The target is a CRM domain-containing protein from Thermoprotei, possibly just one domain of it.

Target sequence: MSSEKEFRRKLERRDVNRIMSTEKAVIRIGVKGLTEGLLNEIKRQLNARGVIKIRVLKSVREKITEEDLKEFLRKINARIISRRGYVYLVAKT

Starting nanobody, numbered sequentially along the chain: QVQLVESGGGLVQAGGSLRLSCAASGRTDSIAKMGWFRQAPGKERESVAAIIVIIGRTHYADSVKGRFTISRDNSKNTVYLQMNSLKPEDTAVYYCAAGGLLGGNPPDEYQYWGQGTQVTVSS

A model of the two together, with the target as the first chain:
Amino acid sequence: MSSEKEFRRKLERRDVNRIMSTEKAVIRIGVKGLTEGLLNEIKRQLNARGVIKIRVLKSVREKITEEDLKEFLRKINARIISRRGYVYLVAKT
Amino acid sequence: QVQLVESGGGLVQAGGSLRLSCAASGRTDSIAKMGWFRQAPGKERESVAAIIVIIGRTHYADSVKGRFTISRDNSKNTVYLQMNSLKPEDTAVYYCAAGGLLGGNPPDEYQYWGQGTQVTVSS
């Protein structure tokens, strides 16, 4: 079993709900859009924290679909594990 | 910060094909979208095609759908416009652009512009 799968299995539903309710987003996606620089920062944060919150800012929320974000995250073997509005909880695959 | 250099323009007969290239250099890790615009004499600059560089999603003006294809070579930071079935009304200066924001191809979302390459389609 890969270390990514083992990490995901340790993250219980109760912990996801608590994180989504209480913690601040680590990464914000704004008018600069889906750049290589943003992707590299997300990768660094995932390596450091295991799971992170990403907020899609109001200025771009109608321009970035969930499918766009899924494809973007797939480039670094990451996936959305929870969503509340325009806030996404993201972990390695 | 980002420099764009177009190439590949020229004179071609109607029905012919031409491939434009746009090489990007500098801070290319800050680019979210690249696109092509064109401007004919006496007309406003209009969008032609765009690509969201990381995920590869594309957009085309209705007038070029099915005839033009935008693509990207990640290893060279180069975007291409393959233009097939060219018509005299495709005659214009073609500009490469790069910038942020996602979605269609509005020109105000692009911070960096090339100097343009002339495409002339004879009847």

All structures and effects described here come from computation, and none was measured by experiment.

## Step 1: I54P+L101K

Problem: Taking the starting nanobody as the baseline, what does I54P+L101K do?

Solution: It is predicted to impair binding severely. In CDR2, I54 rests against target E36 and F72, while L101 in CDR3 touches target V31 and forms a backbone hydrogen bond with it. The variant has no reliable pose. Proline restricts the backbone and lysine adds charge, but their effects cannot be separated.

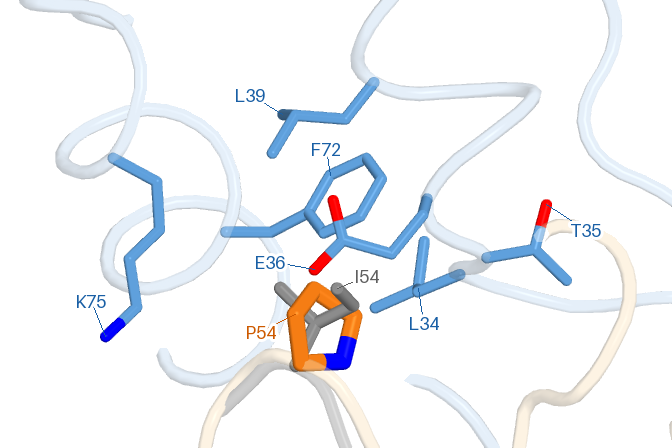
I54P near target E36 and F72, with the old side chain gray, the new one orange and target residues blue. Only one of the repeated predictions is pictured each time, with dashes for its possible hydrogen bonds; a bond that most other predictions lack is treated as absent in the text.

## Step 2: G100K

Problem: How does G100K in CDR3 fare?

Solution: Predicted affinity decreases sharply. G100 only grazes target V31 and K32, and with lysine the model cannot place the binder confidently. The loop may need glycine's small size or flexibility.

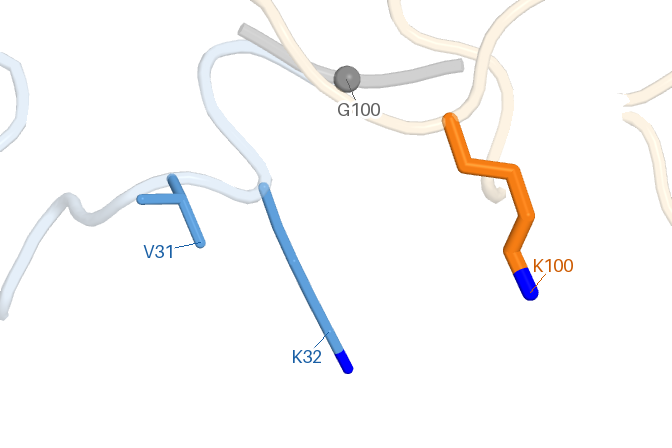
G100K beside target V31 and K32.

## Step 3: G99T

Problem: What follows from G99T, also in CDR3?

Solution: The variant is predicted to bind worse. Neither residue touches the target steadily, so the effect is probably indirect, through loop shape. The binder gains contacts with target V31, K32 and L34, but loses A32's contact with target G33 and E109's salt bridge to target K63.

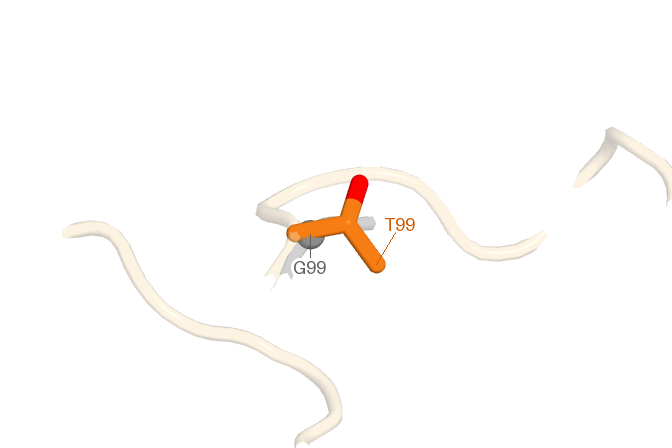
G99T, with no target residue near enough to draw.

## Step 4: A32V

Problem: What is the effect of A32V in CDR1?

Solution: The design is far less likely to bind, by the model. Binder A32 lies against target G33, and valine yields no dependable pose. Its two extra methyl groups probably crowd this close approach to the target backbone.

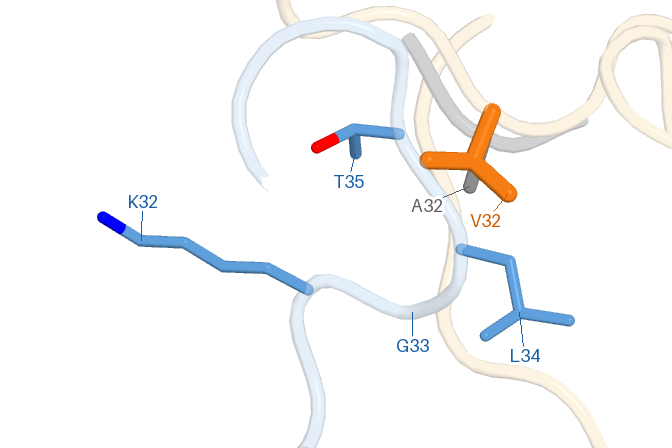
A32V overlaid on the earlier pose, by target G33 and L34.

## Step 5: R57D

Problem: How does the model respond to R57D in CDR2?

Solution: This is a much poorer predicted binder, with no convincing placement. R57 forms a salt bridge with target D68, and aspartate would replace that attraction with a like charge.

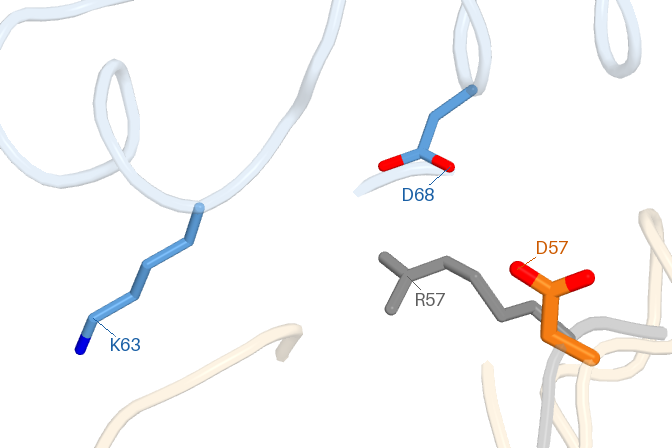
R57D near target K63 and D68.

## Step 6: L102K+E109K

Problem: What does L102K+E109K do in CDR3?

Solution: It is predicted to bind far worse, and the pose becomes uncertain. L102 sits against target L34, K63 and I64, and E109 pairs with that same K63. Both lysines could repel it, and one occupies a largely nonpolar site, but neither is tested alone.

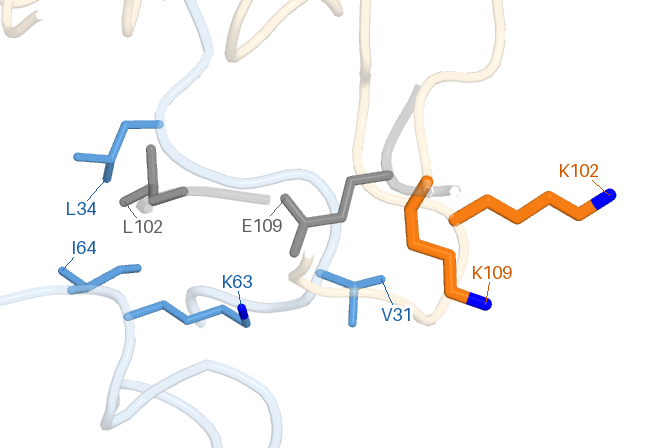
L102K+E109K overlaid on the earlier pose, near target L34, K63 and I64.

## Step 7: L102V

Problem: How does L102V compare with the baseline?

Solution: Predicted affinity increases. The side chain leaves target L34, K63 and I64 and meets target V31 instead. It stays hydrophobic and the loop appears to resettle, though the contacts do not explain the gain. L102V joins the baseline.

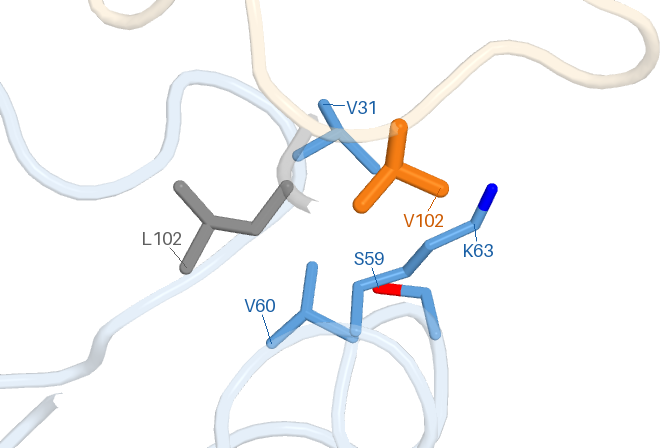
L102V near target V31, V60 and K63, with the old binder overlaid on the new pose.

## Step 8: I54L

Problem: What happens with I54L in CDR2?

Solution: The replacement is predicted to impair binding. Leucine keeps the contacts with target E36 and F72 and adds T35, while binder D29 gains a backbone hydrogen bond to target E36. These additions do not account for the decline; leucine's different branching may fit less well.

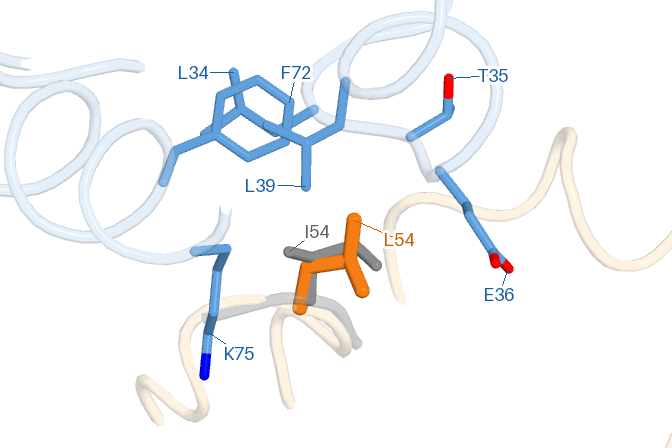
I54L among target T35, E36 and F72.

## Step 9: I54M

Problem: And what about I54M?

Solution: Predicted affinity is about unchanged, so I54 stays. Methionine makes the same contacts as leucine, with the same added bond from binder D29. Its flexible, unbranched chain may adapt to the site more easily.

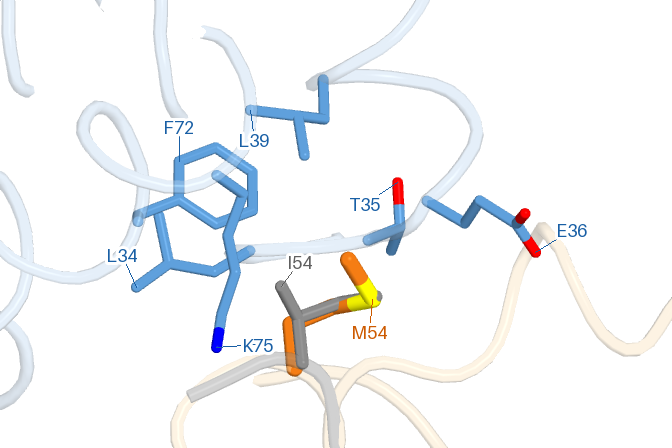
I54M among target T35, E36 and F72.

## Step 10: I54K

Problem: How does I54K fare at the same position?

Solution: The variant is much less likely to bind, by the model, which finds no trustworthy pose. Although target E36 offers an opposite charge, the site also includes F72 and nearby L39 and K75, and probably needs a nonpolar occupant.

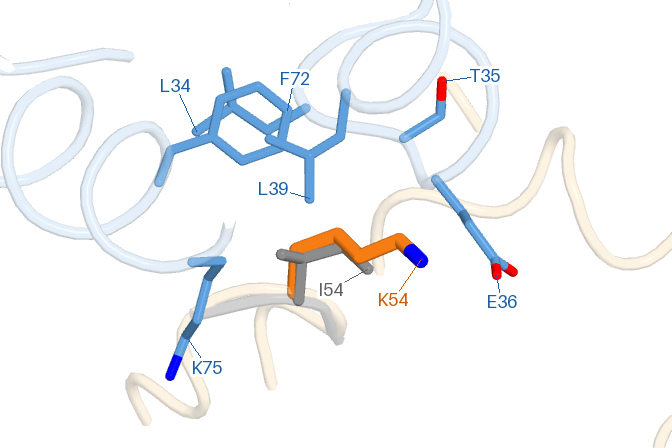
I54K overlaid on the earlier pose, near target E36, L39, F72 and K75.

## Step 11: L101G

Problem: What comes of L101G in CDR3?

Solution: It is predicted to improve binding. In the baseline, L101 leans on target G33 and I64, whereas glycine makes backbone hydrogen bonds with target V31 and K32. Removing the side chain may let the two backbones pair more closely.

Binder I54 also reaches target T35 and L39, and D29 bonds to target E36, although E109 loses its salt bridge to target K63. The baseline now carries L101G+L102V.

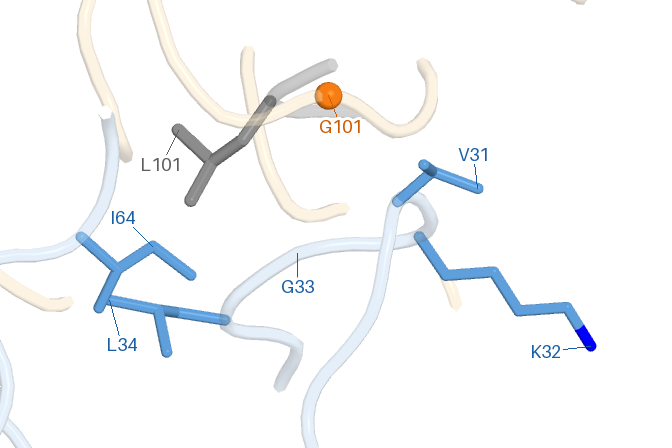
L101G near target V31, K32, G33 and I64.

## Step 12: G100D

Problem: What does G100D do to this baseline?

Solution: Predicted affinity decreases greatly. Where glycine only brushes target K32, aspartate presses against it and forms a salt bridge, and binder V102 gains target L34. However, binder A32 loses target G33 and L34, and I54 loses target T35. Since both charges fare badly at position 100, the likely need is for glycine's size or flexibility.

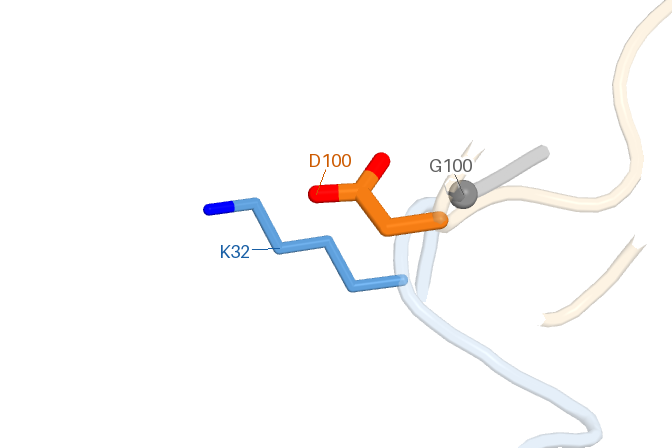
G100D beside target K32.

## Step 13: K33V+V102F

Problem: What results from K33V+V102F, in CDR1 and CDR3 respectively?

Solution: The design is a better predicted binder. V102 by now touches target V60, K63 and I64; phenylalanine keeps these and adds G33 and L34. Binder R57 also comes to rest against target D68.

The ring plausibly fills the nonpolar patch more fully. Binder position 33 has no steady target contact before or after, but could act indirectly, so the credit cannot be divided. Both replacements enter the baseline.

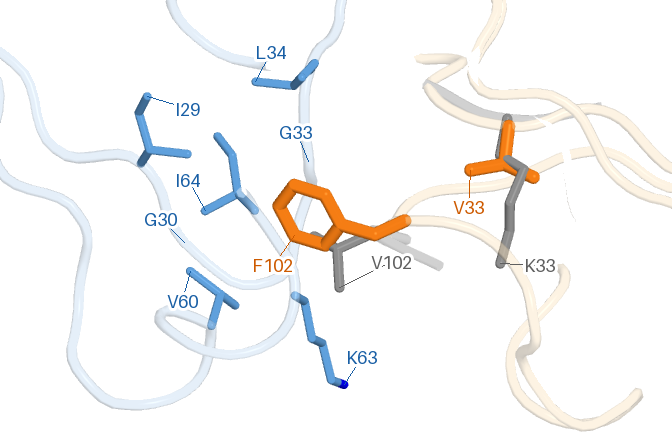
K33V+V102F, with target G33, L34, V60, K63 and I64.

## Step 14: D29S

Problem: How does D29S in CDR1 affect the design?

Solution: It is predicted to bind about equally well, and the baseline stands. Serine keeps aspartate's hydrogen bonds with target E36 and G37, which run from backbone to backbone and need no particular side chain.

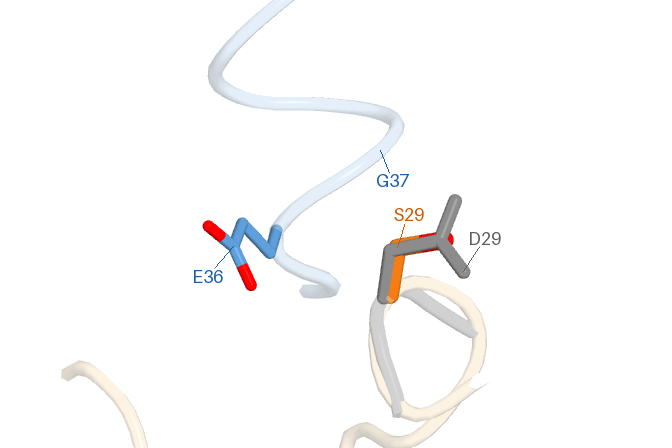
D29S beside target E36 and G37.

## Step 15: D29R

Problem: What about D29R, which reverses the charge?

Solution: Predicted affinity again holds about level, and D29 stays. Arginine preserves both backbone bonds and lies against target E36 without forming a salt bridge. Charge seems to matter little here.

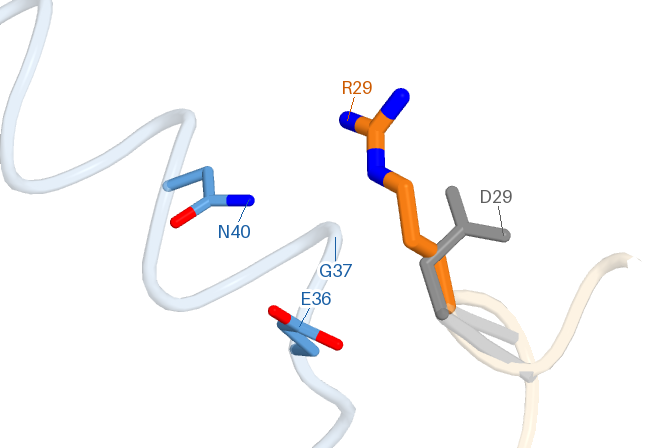
D29R near target E36, G37 and N40.

## Step 16: R57Y

Problem: What is the effect of R57Y in CDR2?

Solution: It is predicted to impair binding heavily. Tyrosine still touches target D68 but lacks arginine's salt bridge to it and hydrogen bond to the target K63 backbone. Binder D29 also loses its bond to target E36, and I54 loses target T35 and K75. Together with R57D, this suggests that arginine's charge and hydrogen bonding anchor the binder.

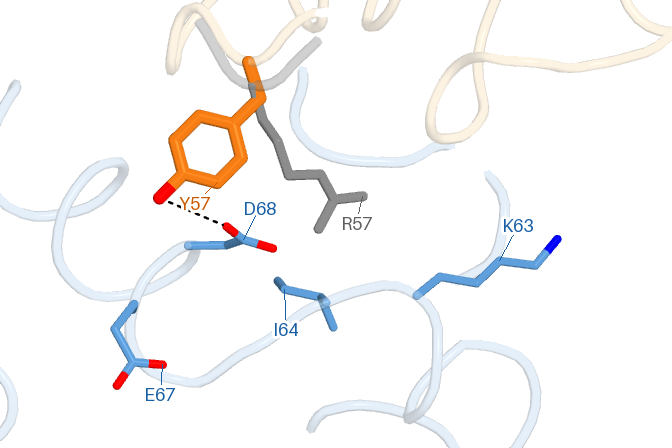
R57Y near target K63 and D68.

## Step 17: I31Q+R57Y

Problem: How does I31Q+R57Y, spanning CDR1 and CDR2, compare with the baseline?

Solution: The pair is predicted to bind far worse, with no settled pose. In the baseline, binder I31 only skims target L34, T35 and E36. Losing R57's bonds is already costly alone, so glutamine's own effect remains unclear.

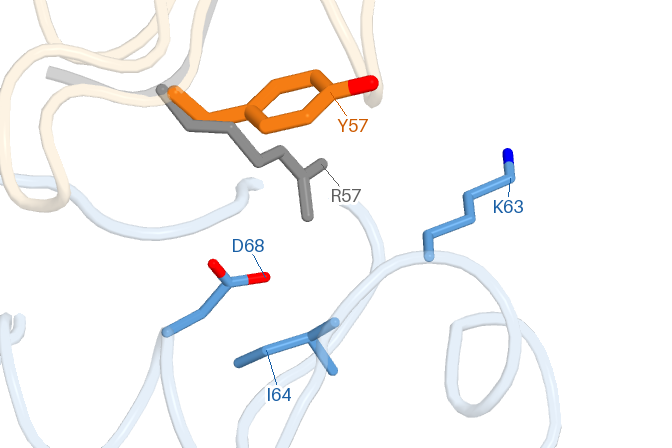
R57Y overlaid on the earlier pose, near target K63, I64 and D68.

## What the target wants

The best design comes from step 13 and carries K33V+L101G+L102F relative to the start. It is predicted to bind far better, with a confidently modelled interface.

Final sequence: QVQLVESGGGLVQAGGSLRLSCAASGRTDSIAVMGWFRQAPGKERESVAAIIVIIGRTHYADSVKGRFTISRDNSKNTVYLQMNSLKPEDTAVYYCAAGGGFGGNPPDEYQYWGQGTQVTVSS

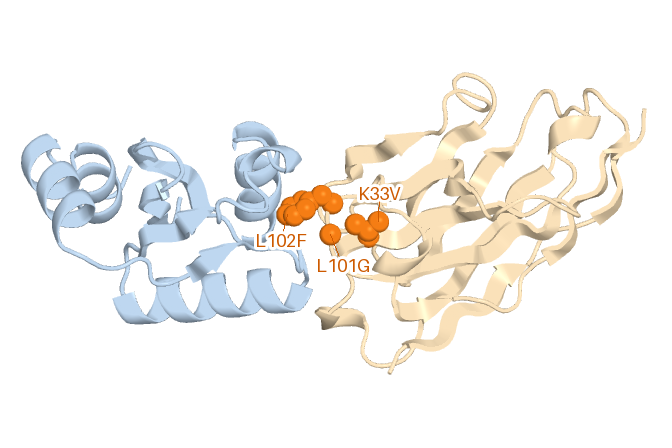
The final complex, with the target pale blue, the binder pale orange and side chains that differ from the start as orange spheres.

The predictions favor hydrophobic side chains at two main sites. Binder position 102, phenylalanine in the best design, covers target G33, L34, V60, K63 and I64. Position 54 takes isoleucine or methionine near target L39 and F72. Beside it, binder I52 and I55 meet target L34, and I55 extends to target D68, E71 and F72, though neither is varied here.

They also favor arginine at binder position 57, paired with target D68, and small residues along the target's V31 to L34 loop: alanine at binder position 32 and glycine at 99, 100 and 101. Backbone hydrogen bonds from binder positions 101 and 29 complete the interface, and 29 accepts acidic, neutral or basic side chains.

By the model, a design should avoid added bulk at positions 32, 99 and 100, lysine or leucine at 54, and the loss of R57. A new salt bridge is no assurance of better predicted binding when contacts elsewhere are lost.